Client: The target is a DUF47 family protein from Sulfuracidifex.

Target sequence: MSMSDIKVSRILFEFETIIKDHSFYLDELQNMIEIPEFDVEKAERLIKRMRRVRRDLERGINVITQNVESMSETNMKEEALGILNYLMTVGLKEEKEMLMQLKDSLTKRGIQNDLEKDVDQIQRILNNISRFSF

Starting minibinder: RRRRELRRDARRFFLELFSFFKNGDLDGAVDALIRFAKRHLDGDDVDEFVAELRAAADSGDGSALLKLVNKMLQLLDDALDFDEDAEDEDEDE

Predicted complex (target, then binder):
Amino acid sequence: MSMSDIKVSRILFEFETIIKDHSFYLDELQNMIEIPEFDVEKAERLIKRMRRVRRDLERGINVITQNVESMSETNMKEEALGILNYLMTVGLKEEKEMLMQLKDSLTKRGIQNDLEKDVDQIQRILNNISRFSF
Amino acid sequence: RRRRELRRDARRFFLELFSFFKNGDLDGAVDALIRFAKRHLDGDDVDEFVAELRAAADSGDGSALLKLVNKMLQLLDDALDFDEDAEDEDEDE
């Protein structure tokens, strides 16, 4: 078992919870966008929670992308690549799209926001993942 | 236009799929993959994909099954018509 295997193994274990939390917050974001009555304070709390989860995702993604090509455990390597592919194709892409919709909704209501920073962060993460062949 | 709903369905499906892999339930994972593929792929592509899934499962090769998960994600990416701000991965620069 290589040092890269050990580092990625820890991230995969942590990601079980982090990805579930991320998915739960995506469901909350979807519900917020669909409801006619908009609660600004609830939106601000959700944005902060998503930023915390996204920070944890980015940290773990960076560990994976820096180590995956040096891994010797085949099953673990393929699991790590599968999770990166899921995040690029589905999870983070969905977050980016919904945050763009939320940004438009807040702007139309005259509510000042900095969600462009969140969208830019997600795009940088997607760009980092995109250099892998799946 | 059902692209958003498909992505949400794919998200929830893949969370369940990863749970099957973590629990070592490869038969459950294969069954779930077959059901999802039949829902979203054309008939000829489905038959070929199912044959590859069954061969990988029969060998007990979890790495081969995970590679087929990635193949399905690529097929979904093509079907979802993703509007990436970055171009495709074939030499944007």

Consultant: All structures and outcomes here come from computational predictions of the binding interface, not from measurements.

Client: Round one makes R11K, K67R and A86N. What happens?

Consultant: Binder Arg11 lies against target Ser23, Leu26 and Tyr86, hydrogen-bonds to Ser23 and forms salt bridges with Asp27 and Glu94. Binder Lys67 touches target Glu78, while Ala86 has no regular partner. Predicted affinity is essentially unchanged, so the starting design remains the current lead. Lys11 keeps both salt bridges but loses the hydrogen bonds, suggesting that charge matters more here.

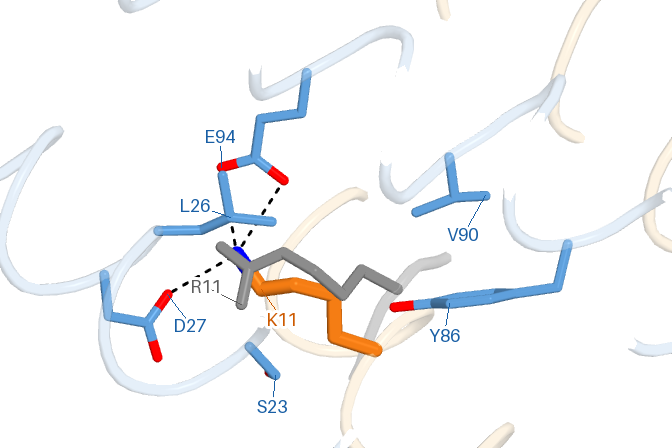
R11K near target Ser23, Asp27 and Glu94, with the old side chain gray, the new one orange and target residues blue. The close-ups each come from a single predicted structure, whose polar contacts are dashed; a bond that most other predictions lack is treated as absent in the text.

Client: What about K22L, D61L and L66V?

Consultant: Binder Lys22 pairs with target Glu16 and Glu79, Leu66 rests on target Glu78 and Glu79, and loop residue Asp61 is free of the target. The set is expected to hurt and is dropped. Val66 keeps its neighbors, but Leu22 cannot form salt bridges, a plausible cost beside two acids.

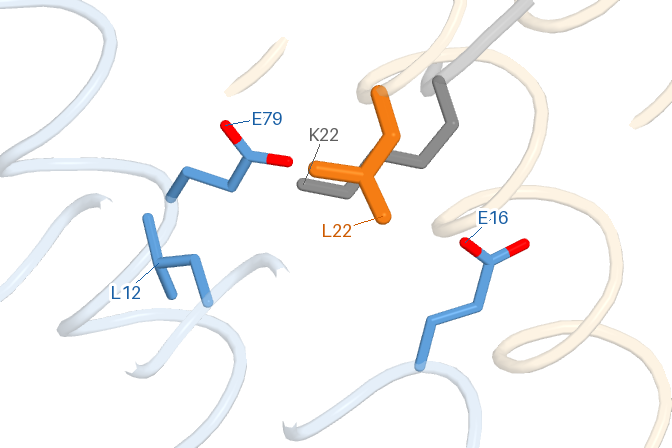
K22L near target Glu16 and Glu79.

Client: And R11Q, L73N, D77S and D85E?

Consultant: Besides Arg11, these replace binder Leu73, which contacts target Asn85 and Tyr86, Asp77, which meets target Thr89, and the uninvolved Asp85. Affinity is expected to fall sharply, so none stays. No reliable binding arrangement emerges; losing Arg11's charge and Leu73's hydrophobic surface may both contribute.

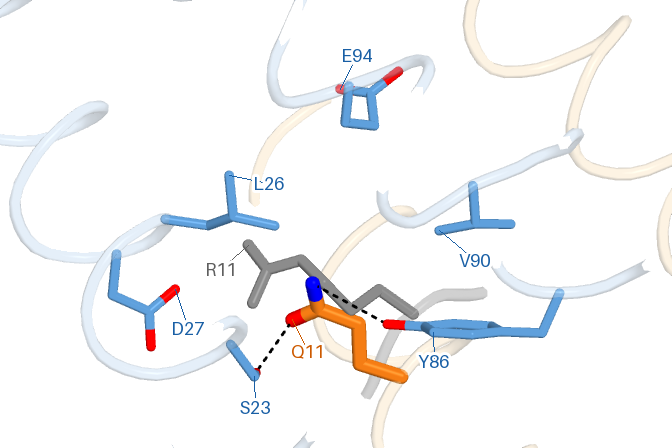
R11Q with target Ser23, Asp27 and Glu94.

Client: How do R12Q, K22R, N70S and E84K fare?

Consultant: Binder Arg12 pairs with target Asp27, Lys22 bridges its two glutamates, Asn70 hydrogen-bonds to target Asn85, and Glu84 is peripheral. These changes are expected to reduce affinity and are discarded. Gln12 loses its salt bridge, Arg22 holds only target Glu16, and Ser70 hardly reaches Asn85. The thinner polar network probably accounts for it.

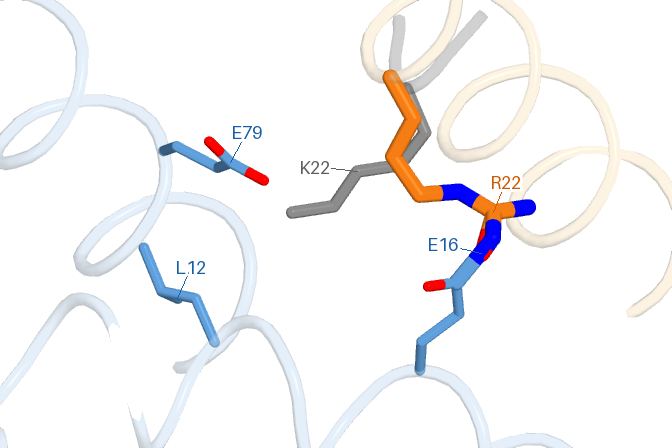
K22R beside target Glu16 and Glu79.

Client: Next come R2T, G62S, L66M and D77S.

Consultant: Binder Arg2 has no partner, Gly62 grazes target Asn75, Leu66 covers target Glu78 and Glu79, and Asp77 meets target Thr89. The combination is expected to help and becomes the current lead. Ser62 adds a hydrogen bond to Asn75, flexible Met66 keeps both glutamate contacts, and Ser77 only brushes Thr89. The new bond may explain the gain, though no change is isolated.

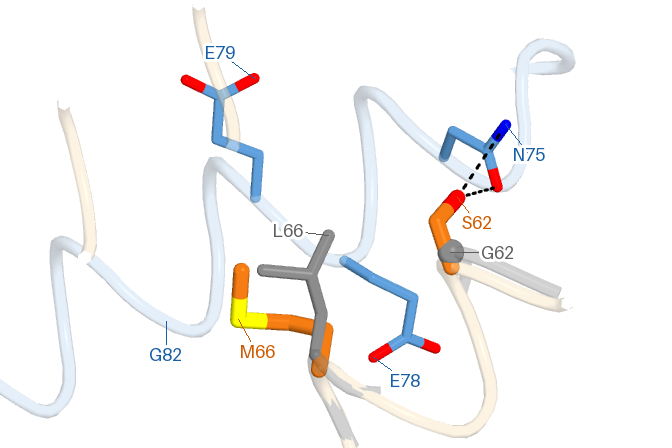
L66M and G62S with target Asn75, Glu78 and Glu79.

Client: What do L15F, K67R and E84M do?

Consultant: Binder Leu15 touches target Ile19, Lys67 touches target Glu78, and Glu84 sits near the like-charged target Glu97. They are expected to hurt considerably, and the current lead stands. Phe15 spreads onto target Lys20 and Ser23, while Arg67 and Met84 make no lasting contact. Since K67R was tolerated in round one, the bulky ring is a suspect.

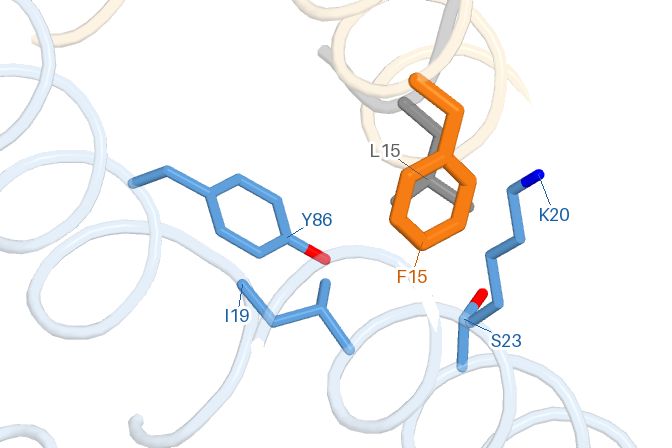
L15F against target Ile19, Lys20 and Ser23.

Client: And S63A alone?

Consultant: Binder Ser63 skims target Thr74, Asn75 and Glu78. The change is expected to be neutral and is not adopted. Ala63 hydrogen-bonds to Asn75 through its backbone, so the hydroxyl seems dispensable.

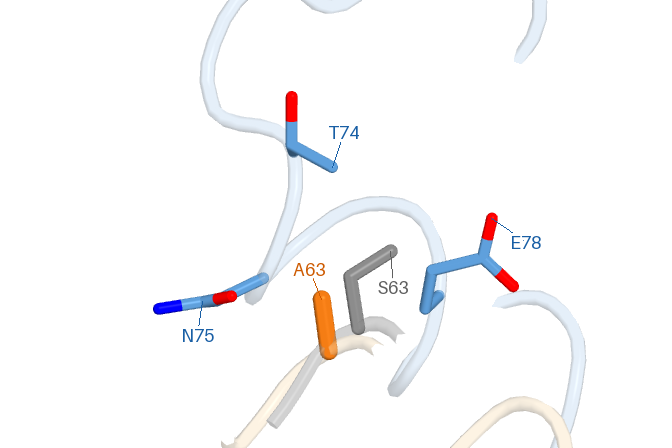
S63A near target Thr74, Asn75 and Glu78.

Client: Suppose S63A comes with F18L, D25N and E84K?

Consultant: Binder Phe18 lies against target Glu16, Glu79 and Ile83, Asp25 is in a loop without target contacts, and Glu84 still neighbors target Glu97. This group is expected to enhance affinity, and all four carry forward. Leu18 touches only lightly, Ala63 settles against target Asn75 and Glu78, and Lys84 removes an acid-acid pairing. Less bulk or less repulsion could be responsible.

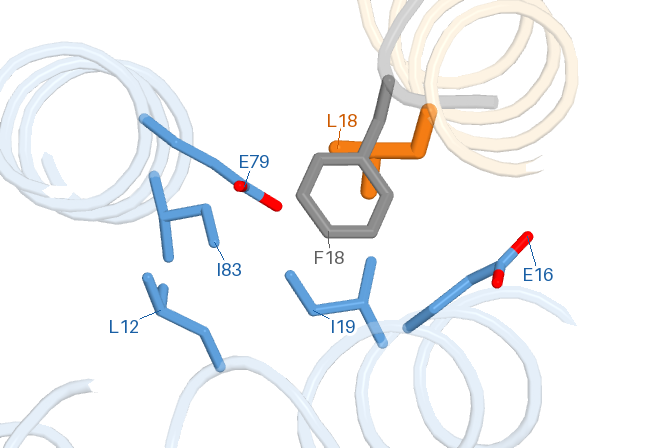
F18L among target Glu16, Glu79 and Ile83.

Client: What of R8K, L15I and S19R?

Consultant: Binder Arg8 and Ser19 just graze target Glu94 and Glu16 respectively, while Leu15 now contacts target Ile19, Lys20 and Ser23. The trio is expected to help, giving a new current lead. Arg19 forms a salt bridge with Glu16, Ile15 retains the Ile19 and Lys20 contacts, and Lys8 stays marginal. The added charge pair is a plausible contributor.

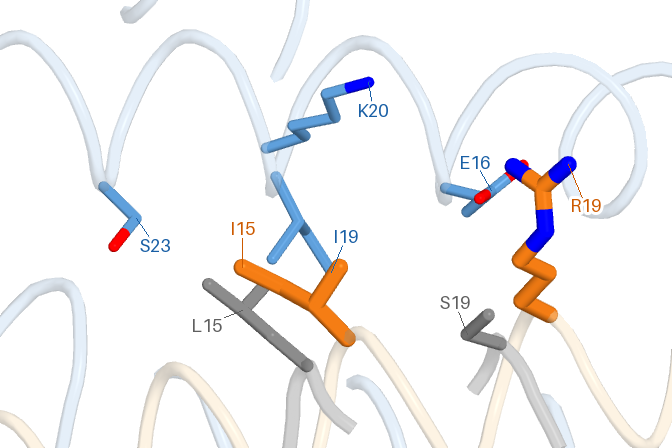
L15I and S19R with target Glu16, Ile19 and Lys20.

Client: Then R7K, I15F and Q74Y?

Consultant: Binder Arg7 leans on target Glu94, and Ile15 on target Ile19 and Lys20. Binder Gln74 hydrogen-bonds to target Asn85 and touches Phe134. A large loss of affinity is expected, so these are rejected. Lys7 keeps its contact, Tyr74 disengages, and binder Arg19 loses its salt bridge. Phe15 again reaches target Ser23, and its ring may crowd this stretch of helix.

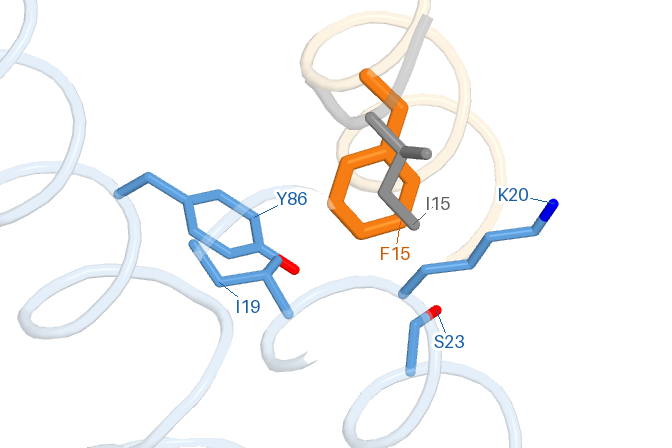
I15F beside target Ile19, Lys20 and Ser23.

Client: How about L18F, N70L, L73Y and F82M?

Consultant: Binder Leu18 now contacts target Glu16 and Ile83, Asn70 bonds to target Asn85, Leu73 lightly touches target Tyr86 and its neighbors, and Phe82 rests on target Glu94 and Glu97. These are expected to hurt badly and are left behind. Phe18 adds target Glu79, Leu70 loses the hydrogen bond, Tyr73 shifts to target Val90, and Met82 lets go. The lost anchors may outweigh the added bulk.

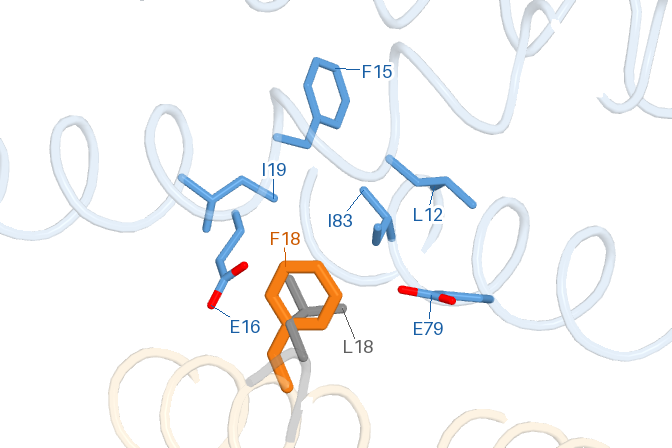
L18F near target Glu16, Glu79 and Ile83.

Client: What does Q74I do by itself?

Consultant: Binder Gln74 engages target Asn85 and Phe134. Expected affinity holds steady, and glutamine stays. Ile74 keeps only the Phe134 contact, so the hydrogen bond appears optional, or hydrophobic contact compensates.

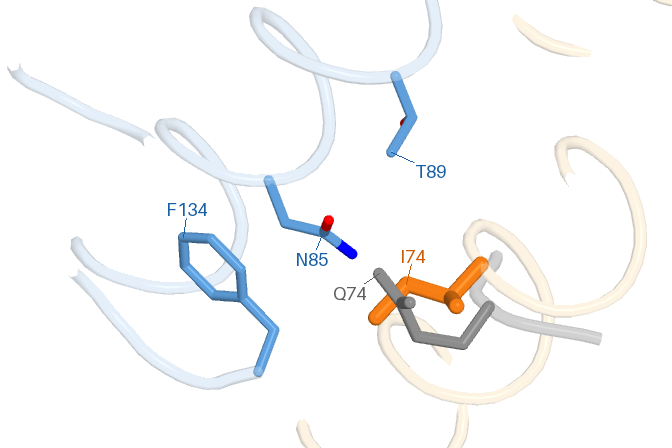
Q74I with target Asn85 and Phe134.

Client: And R7S?

Consultant: Binder Arg7 lies against target Glu94 without a salt bridge. This single change is expected to enhance affinity and joins the current lead. Ser7 hydrogen-bonds to Glu94; elsewhere, binder Arg4 bonds to target Gln101, and binder Leu80 meets target Val90. The short side chain probably lets the helices seat better.

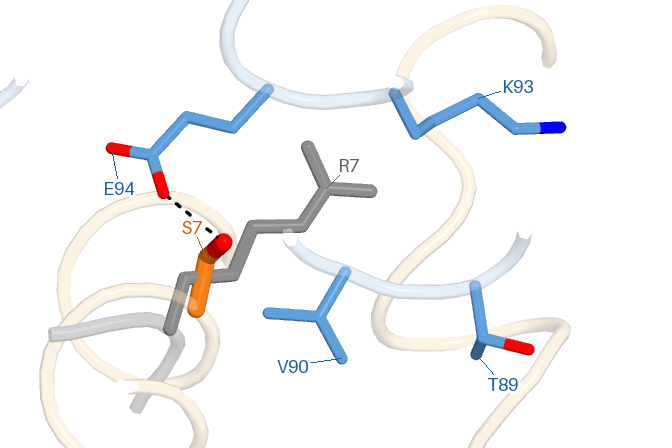
R7S near target Val90, Lys93 and Glu94.

Client: What follows from S7R, S62Y, K67E and D83I?

Consultant: Binder Ser7 and Ser62 hydrogen-bond to target Glu94 and Asn75 respectively, Lys67 touches target Glu78, and Asp83 pairs with target Lys96. The set is expected to reduce affinity and is not kept. Arg7 gains a salt bridge with target Glu97, but both serine bonds vanish, and Glu67 and Ile83 lose contact. Those losses, and an acid placed near Glu78, likely outweigh it.

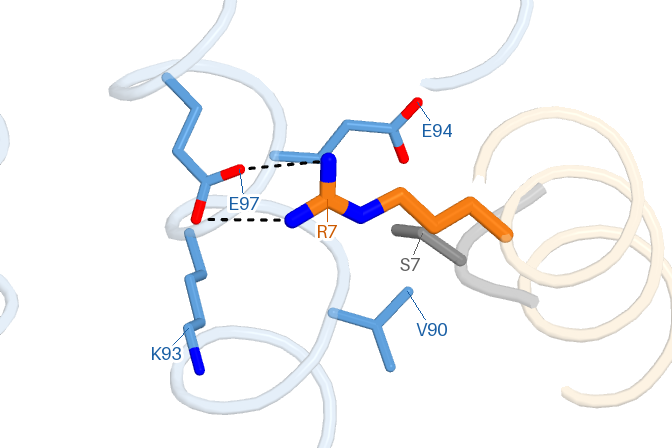
S7R with target Glu94 and Glu97.

Client: Now F14D, M66W, N70Q and Q74S?

Consultant: Binder Phe14 covers target Gly82, Ile83 and Tyr86, Met66 spans target Glu78, Glu79 and Gly82, and Asn70 and Gln74 both bond to target Asn85. Affinity is expected to drop steeply, leaving the current lead in place. Trp66 keeps the same neighbors, but Asp14 retains only Tyr86, and neither Gln70 nor Ser74 holds Asn85. Putting charge on a hydrophobic patch is probably costly.

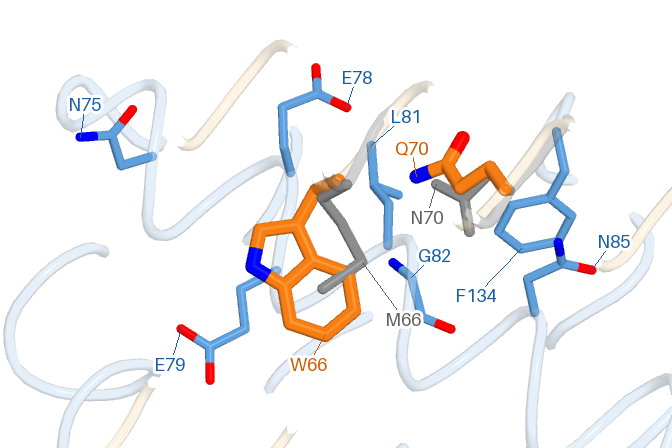
M66W and N70Q near target Glu78, Gly82 and Asn85.

Client: And S62L, M66Q, K67V and L73A?

Consultant: In the binder's fourth helix, Ser62 bonds to target Asn75, Met66 and Lys67 share target Glu78, and Leu73 contacts target Asn85 and Tyr86. These changes are expected to hurt severely and are set aside. Leu62 loses the bond, Gln66 keeps only Glu78, Val67 disengages, and Ala73 scarcely reaches the target. The helix seems to loosen along its length.

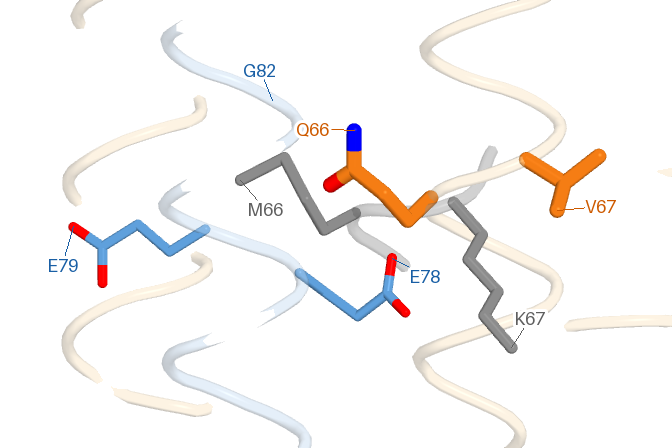
M66Q and K67V beside target Glu78, Glu79 and Gly82.

Client: Which design comes out best overall?

Consultant: The one completed by R7S, with a confidently modelled interface and much higher predicted affinity than the start.

Its sequence: RTRRELSKDARRFFIELLRFFKNGNLDGAVDALIRFAKRHLDGDDVDEFVAELRAAADSGDSAALMKLVNKMLQLLSDALDFDKDAEDEDEDE

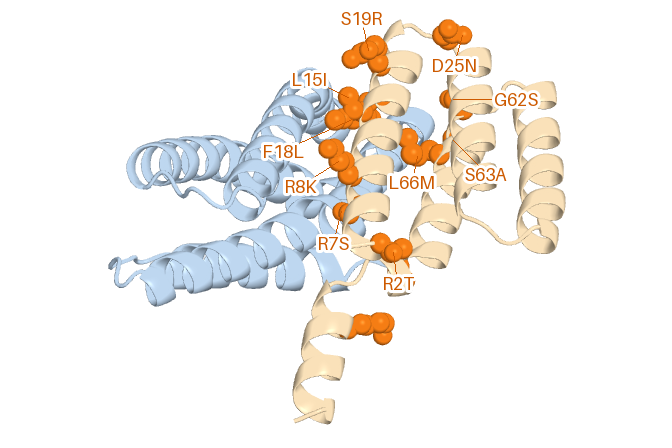
The final complex, with the target pale blue, the binder pale orange and side chains that differ from the start as orange spheres.

Client: So what does this target want from a binder?

Consultant: The predictions favor a hydrophobic center edged with polar partners, carried mainly by the binder's first and fourth helices. Binder Phe14 and Leu73 cover the area around target Tyr86, with medium-sized Ile15, Leu18 and Met66 alongside and Phe82 farther out.

Positive side chains suit binder position 11, facing target Asp27 and Glu94, and positions 19 and 22, facing target Glu16. Binder Asp83 complements target Lys96. Small hydrogen-bonding residues suit the rest: Ser7 for target Glu94, Ser62 for target Asn75 and Asn70 for target Asn85. Binder position 63 accepts serine or alanine, and 74 glutamine or isoleucine.

The predictions disfavor aromatic rings at binder positions 15 and 18, long basic residues at 7, acids at 14 or 67, and loss of charge at 11 or 22. Of these preferences, only the gain from serine over arginine at 7 rests on a single change; the others are inferred from combinations.